# Shaping a helical minibinder against a DUF3717 protein

A tryptophan on one of the target's helices marks one end of this binding site, and a proline-containing loop marks the other. The target is a DUF3717 domain-containing protein from Burkholderiaceae.

Target sequence: MAKILSREQVEMAINRCRDANPPMNGMLSAPLSAMAKVLGLMLWSRVPEIDIEQFGREVVDLYSLWGRD

Starting binder: MSERERERERRERRERLLEVIEELEERIEDGKEEARELEREAKRIDDPEERRRRLNDIRQKYGTKIGGLVYELRVARRELREADAA

Predicted structure:
């Protein structure tokens, strides 16, 4: 499994998690919030790819779960 | 009564979403200003290697924090558009 994800892969996984765990009254579920920080850093840093290991095991596990084809 | 209840719930939800959006916008601006201040201090560091490490740390920390808030803001704004379209 790749630890370096493109913006498309990050967004795809986030969208899948959001669909399964919809926000309520503007509040994100805990897993969605954790995953969103990855996209946030990518947009802030303007990078096309990111090493998700820097965010810790829980984030890596979330992207493994929601990033499956 | 049920029509009146639905209208009240839509209004209350809209008000909550607007409040959430305003709070997120404020937190984002506060975070950006805080990051800028820390970057100004870091740029005064004489040692180029230490300066670079400090700037990278600031950008990582605040990029993660602000980026998460920006995504939350995007979600809240989407919910508001969907509520207004109903």

All structures here are computed models, and all binding outcomes are predictions rather than measurements.

The binder meets the target mainly through its second helix. Binder I66 rests on target W44, binder Y71 lies among hydrophobic side chains and hydrogen-bonds to target R18, and binder V75 and E79 meet the loop. Each step modifies the working design, the best one so far, and is judged against it. Substitutions always refer to the binder.

## 1. V75I

V75I lowers computed binding. The valine, on helix 2, sits against target P23 and L28, whereas the isoleucine variant cannot be placed with confidence. There may be too little room for an extra carbon, and valine stays.

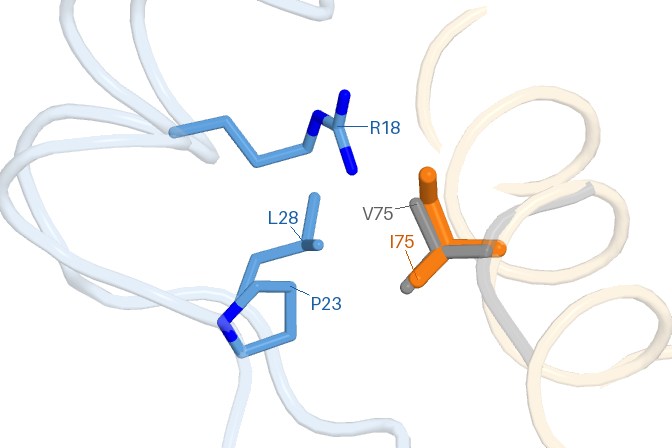
V75I near target R18, P23 and L28, with the old side chain gray, the new one orange and target residues blue. Here and below, any dashes link polar atoms that lie close in one sampled model; the discussion ignores those that don't recur across predictions.

## 2. K32R

K32R leaves predicted affinity about the same. The lysine on helix 1 leans on target W44, while arginine finds no lasting partner. That contact seems to matter little, and the substitution is not adopted.

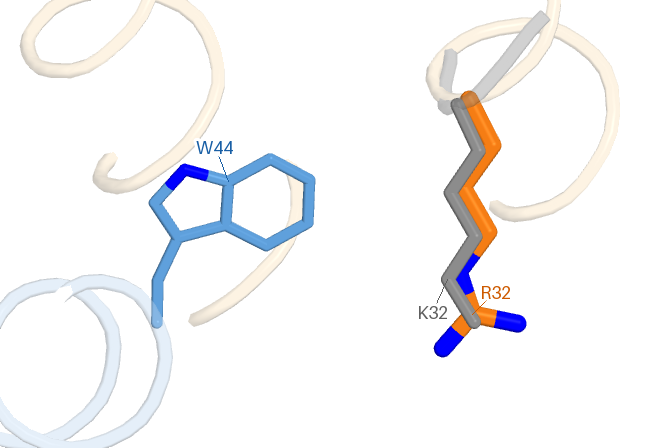
K32R beside target W44.

## 3. G68Y

G68Y is disfavored by the calculation. This helix 2 glycine grazes target K37 and G40, and tyrosine leaves the binding arrangement uncertain. A ring probably crowds the closely approaching helices, so glycine remains.

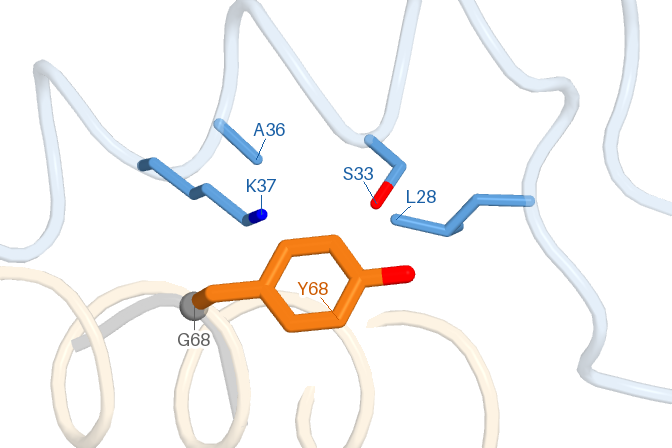
G68Y laid onto the earlier design's pose, with target L28, S33, A36 and K37.

## 4. R36K+T64A

With R36K+T64A, predicted binding is stronger. Position 36, on helix 1, has no steady target contact before or after. On helix 2, threonine pressed against target K37, while alanine lightly touches K37, L41 and F55. A smaller, helix-friendly residue may settle more easily, though neither substitution is tested alone. Both enter the working design.

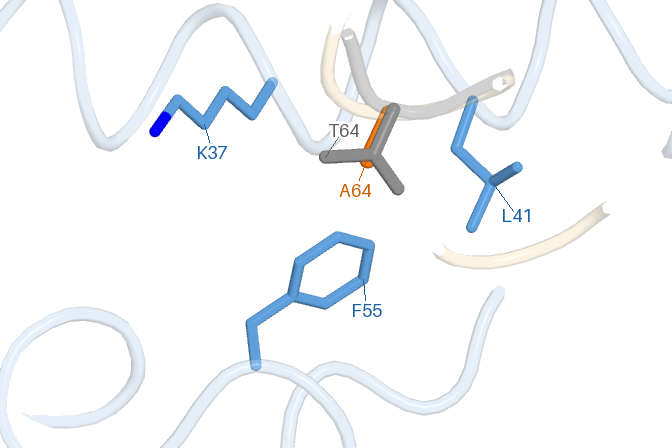
T64A with target K37, L41 and F55.

## 5. R59N+E79Q

Predicted affinity increases greatly with R59N+E79Q. On helix 2, R59 only brushed target L41 and W44, but the shorter asparagine hydrogen-bonds to W44 and S45. Farther along, glutamine keeps the glutamate's hydrogen bond to the target G26 backbone and also reaches that of P23. Unlike a carboxylate, an amide can donate hydrogen bonds to backbone carbonyls.

These gains plausibly outweigh the loss of the bond between binder Q60 and target Q54, although the credit cannot be divided. Both substitutions are carried forward.

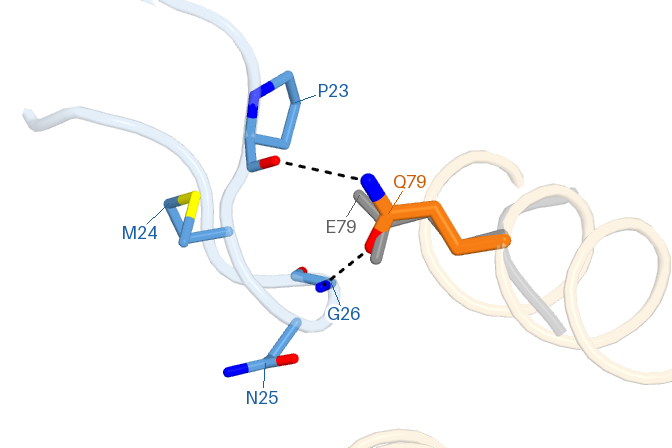
E79Q along target P23, M24, N25 and G26.

## 6. Y71F+Q79R

Y71F+Q79R is predicted to bind much more weakly. Lacking the hydroxyl, F71 loses the hydrogen bond to target R18; it also leaves L39 while staying against I14, L28 and A36. Arginine gives up glutamine's bonds to the loop backbone. Either loss could matter, and a new bond from binder E72 to target S33 does not rescue the pair.

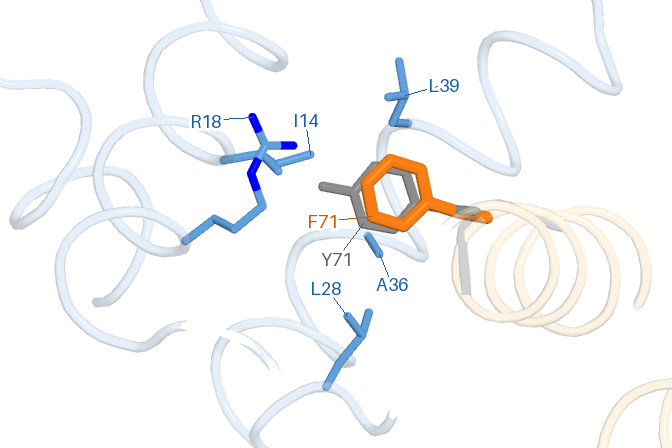
Y71F among target I14, R18, L28, A36 and L39.

## 7. G68N+E72R

Computed binding goes down with G68N+E72R. Both new helix 2 residues hydrogen-bond to target S33, N68 lies against K37, and R72 keeps the glutamate's contact with L28. Binder Q60 also regains target Q54. These richer contacts do not explain the decline, and the pair is dropped.

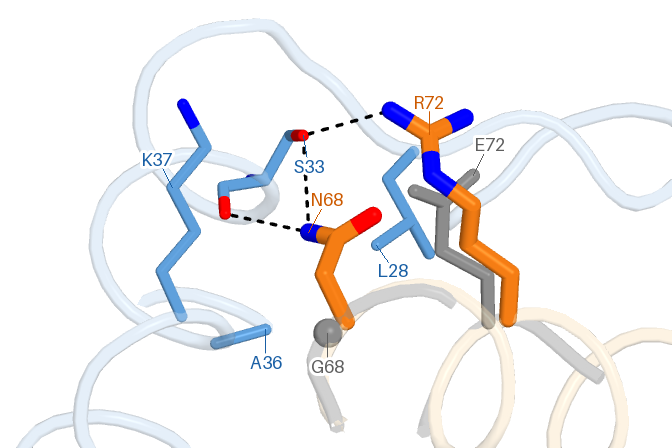
G68N+E72R with target L28, S33, A36 and K37.

## 8. G67Q+V75W

The calculation strongly disfavors G67Q+V75W. Binder G67 skims target G40 from helix 2, and V75 fits against the loop. With both enlarged, no reliable complex emerges, perhaps because of crowding at either site.

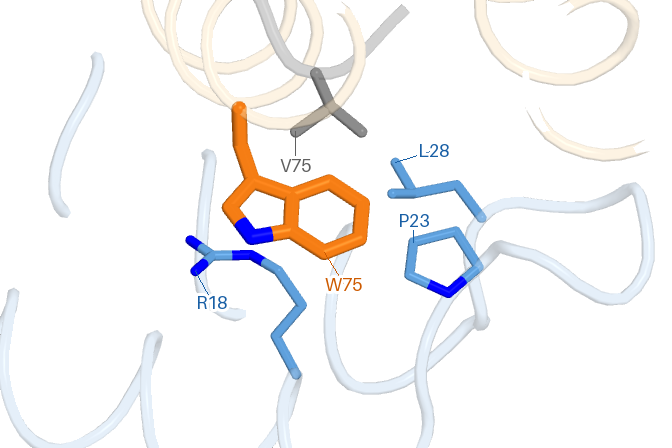
V75W near target R18, P23 and L28.

## 9. G68Y+E72V

G68Y+E72V makes predicted binding far weaker. Binder G68 lay close to target A36, K37 and G40, and E72 against L28, but the variant has no dependable placement. Tyrosine was already unfavorable alone, so it probably contributes; valine's share is unknown.

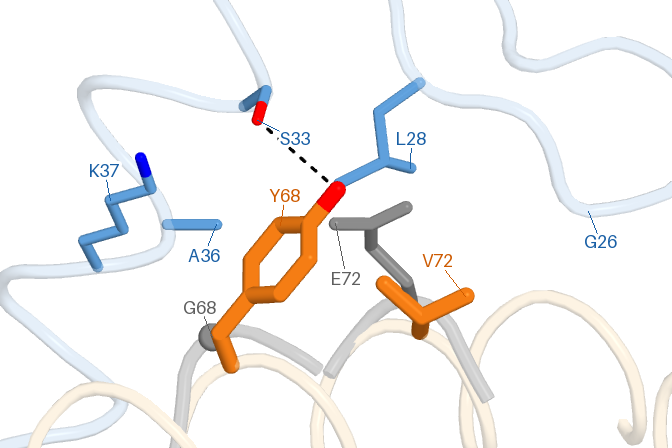
G68Y+E72V with target G26, L28, S33, A36 and K37.

## 10. A64V+I66Y

With A64V+I66Y, predicted affinity decreases sharply. Valine turns alanine's light touch on target K37, L41 and F55 into fuller packing, tyrosine replaces isoleucine against W44, and binder Q60 recovers its bond to Q54. Nothing in these contacts accounts for the drop, and neither substitution is kept.

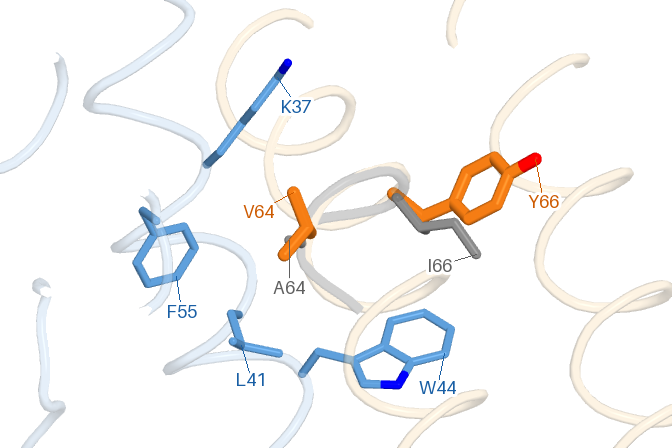
A64V+I66Y against target K37, L41, W44 and F55.

## 11. G67N+E72W

G67N+E72W sends computed binding far down. The model no longer settles on a position for the binder. Asparagine may not fit where glycine faced target G40, or tryptophan may be too bulky beside target L28.

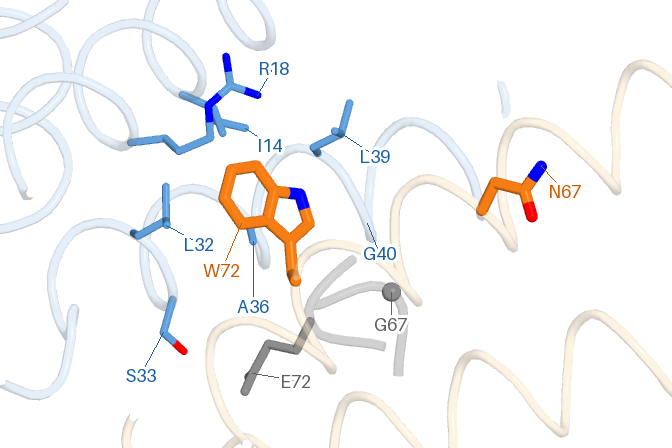
G67N+E72W with target residues including L32, S33, A36 and G40.

## 12. Q60I+A83V

Predicted binding is essentially unchanged by Q60I+A83V, both on helix 2. Either residue at 60 only grazes target L41 and Q54, and position 83 has no steady partner. Binder Y71 loses contact with target L39, and the working design stays as it is.

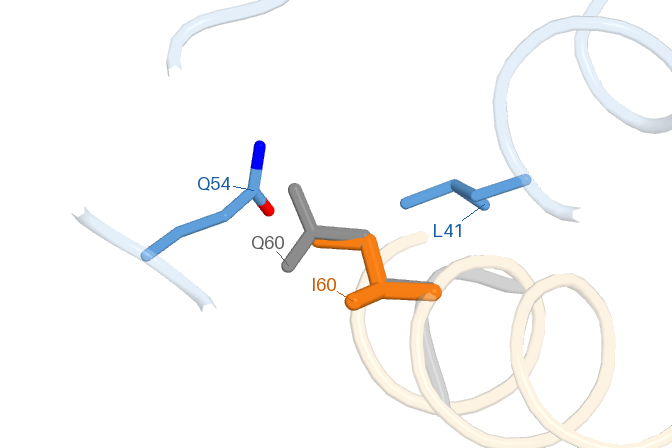
Q60I beside target L41 and Q54.

## 13. R13H+G63F

R13H+G63F is heavily disfavored by the calculation. R13, on helix 1, brushed target N25, while G63, on helix 2, lay just against target G40, L41 and W44. The variant's contacts are uncertain, but a phenyl ring in that narrow space could push the helices apart.

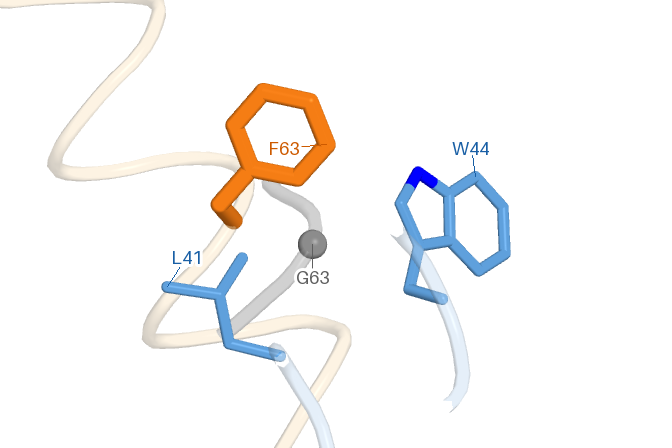
G63F with target L41 and W44.

## 14. L17D+E72R

Predicted affinity falls steeply with L17D+E72R. Leucine on helix 1 rested against target N25, and glutamate against L28; now no trustworthy arrangement is found. Arginine was accommodated in step 7, which casts suspicion on trading a hydrophobic leucine for a charge, without isolating it.

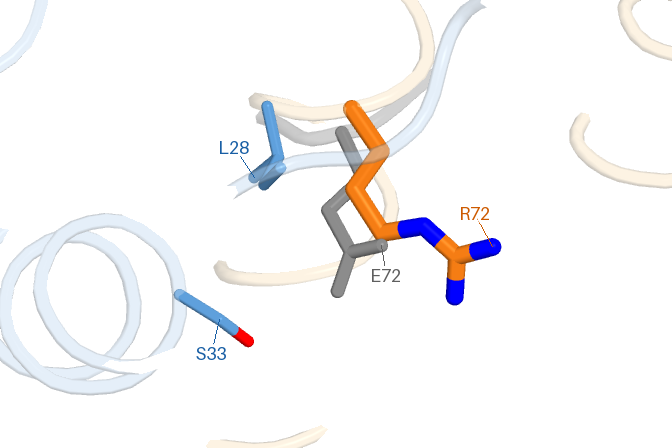
E72R near target L28 and S33.

## 15. G63A+E72Y

G63A+E72Y is predicted to bind far more weakly. The binder cannot be positioned reliably. Even a methyl group may be too much where G63 faces the target helix, but tyrosine beside target L28 could equally be responsible.

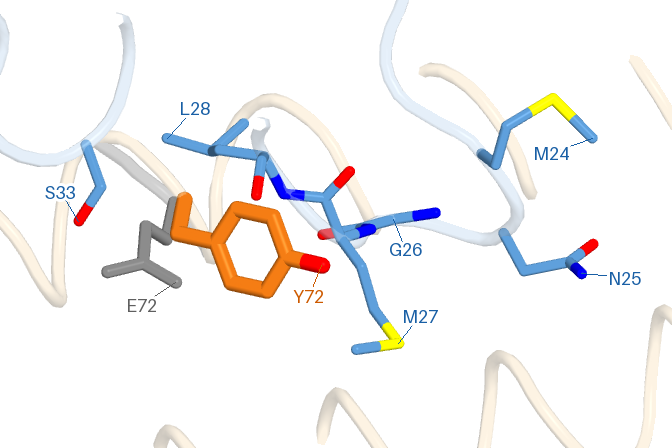
E72Y laid onto the earlier design's pose, with target M24 through L28 and S33.

## 16. E72H

E72H is predicted to bind more tightly. Histidine preserves the contact with target L28 and adds a hydrogen bond to the G26 backbone. Helix 1 also engages the loop: binder R16 bonds to target N25 and binder V20 meets M27, although Y71 loses target L39. A compact ring able to donate a hydrogen bond seems to suit this loop, and it joins the working design.

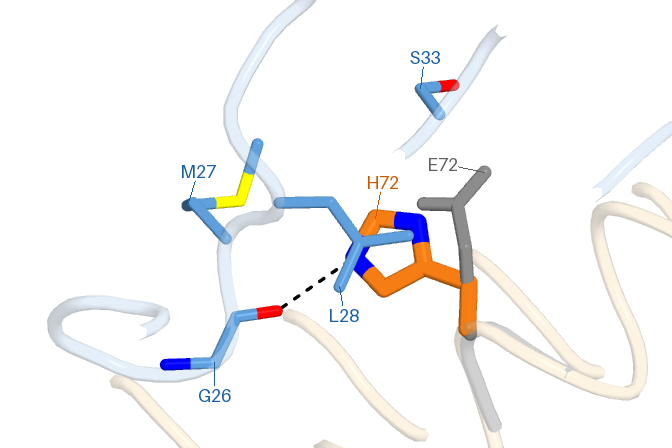
E72H with target G26, M27, L28 and S33.

## 17. A64F

With A64F, predicted affinity decreases. Phenylalanine packs against target K37, V38, L41 and F55, where alanine made little contact. Elsewhere, binder V20 leaves target M27 and Y71 loses its bond to target R18. Local bulk may shift the whole binder, and alanine is retained.

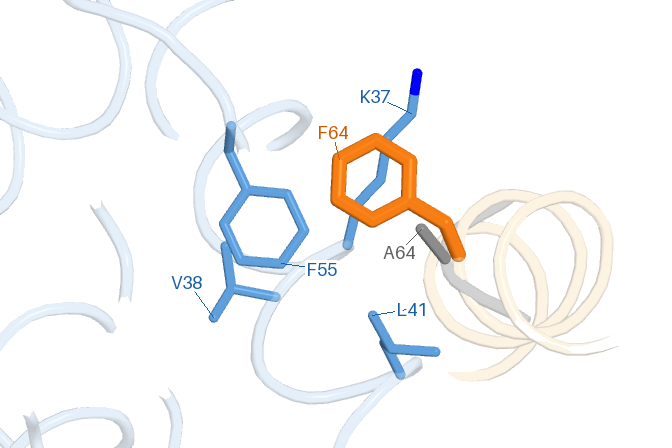
A64F among target K37, V38, L41 and F55.

## 18. K65E

Computed binding holds about level with K65E. The helix 2 lysine had no steady partner, whereas glutamate forms a salt bridge with target K37. The cost of taking water away from the charges may cancel their attraction. Lysine stays.

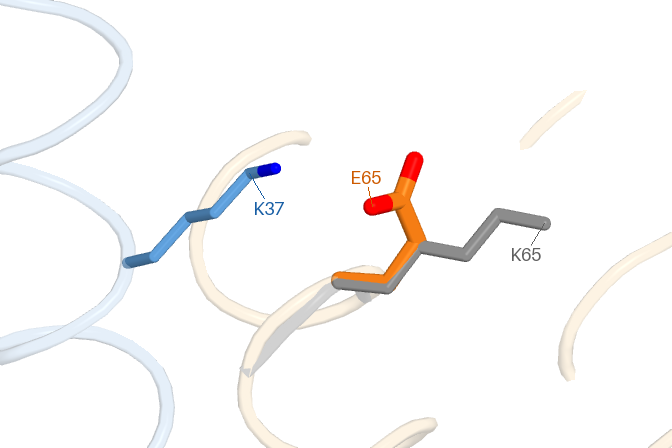
K65E beside target K37.

## 19. N59I+Q79Y

Predicted binding is much weaker with N59I+Q79Y. Isoleucine cannot keep asparagine's hydrogen bond to target W44, and tyrosine exchanges glutamine's backbone bonds for packing on P23. Binder H72 gains target M27, while binder L17 loses N25. The missing hydrogen bonds are a likely cause, and the pair is discarded.

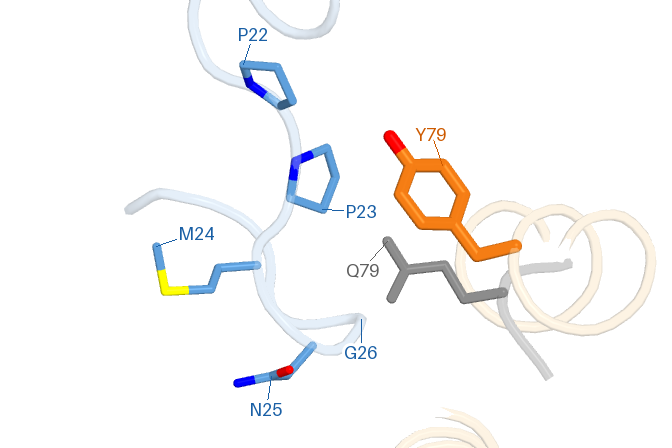
Q79Y along target P22 through G26.

## The final design

The best design overall carries R36K+R59N+T64A+E72H+E79Q. Its interface is modeled with confidence, and its predicted binding is far stronger than that of the start.

Final sequence: MSERERERERRERRERLLEVIEELEERIEDGKEEAKELEREAKRIDDPEERRRRLNDINQKYGAKIGGLVYHLRVARRQLREADAA

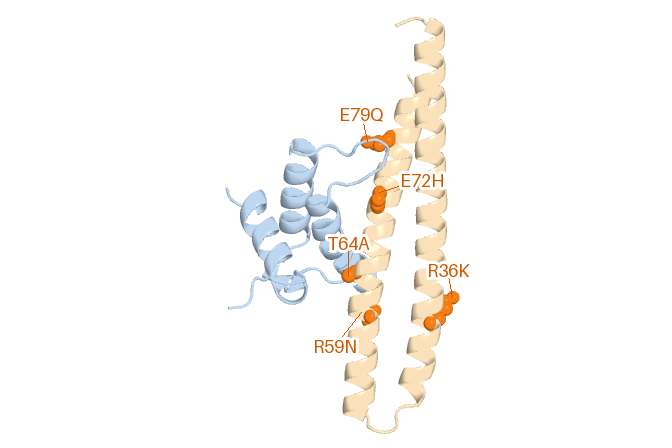
The final complex, with the target pale blue, the binder pale orange and side chains that differ from the start as orange spheres.

## What this target wants

The predictions favor neutral hydrogen-bonding groups at both ends of the interface: binder N59 at target W44, and binder H72 and Q79 at the backbone of the target loop. Between them, they favor keeping binder Y71, whose ring meets target I14, L28, L32 and A36 while its hydroxyl reaches R18. Modest hydrophobic residues complete the fit, with binder I66 on target W44 and V75 on P23 and L28, while binder R16, L17 and V20 support the loop from helix 1. The preferences at 59, 66, 71 and 79 rest on paired substitutions and are correspondingly less certain.

Where the helices approach closely, the predictions favor small binder residues: alanine at 64 and glycine at 63, 67 and 68. Every variant enlarging one of these is disfavored, though only 64 and 68 are tested alone. The calculations argue against adding bulk there or at 75, against replacing the amides at 59 and 79, and against assuming that an extra contact or salt bridge will improve predicted binding.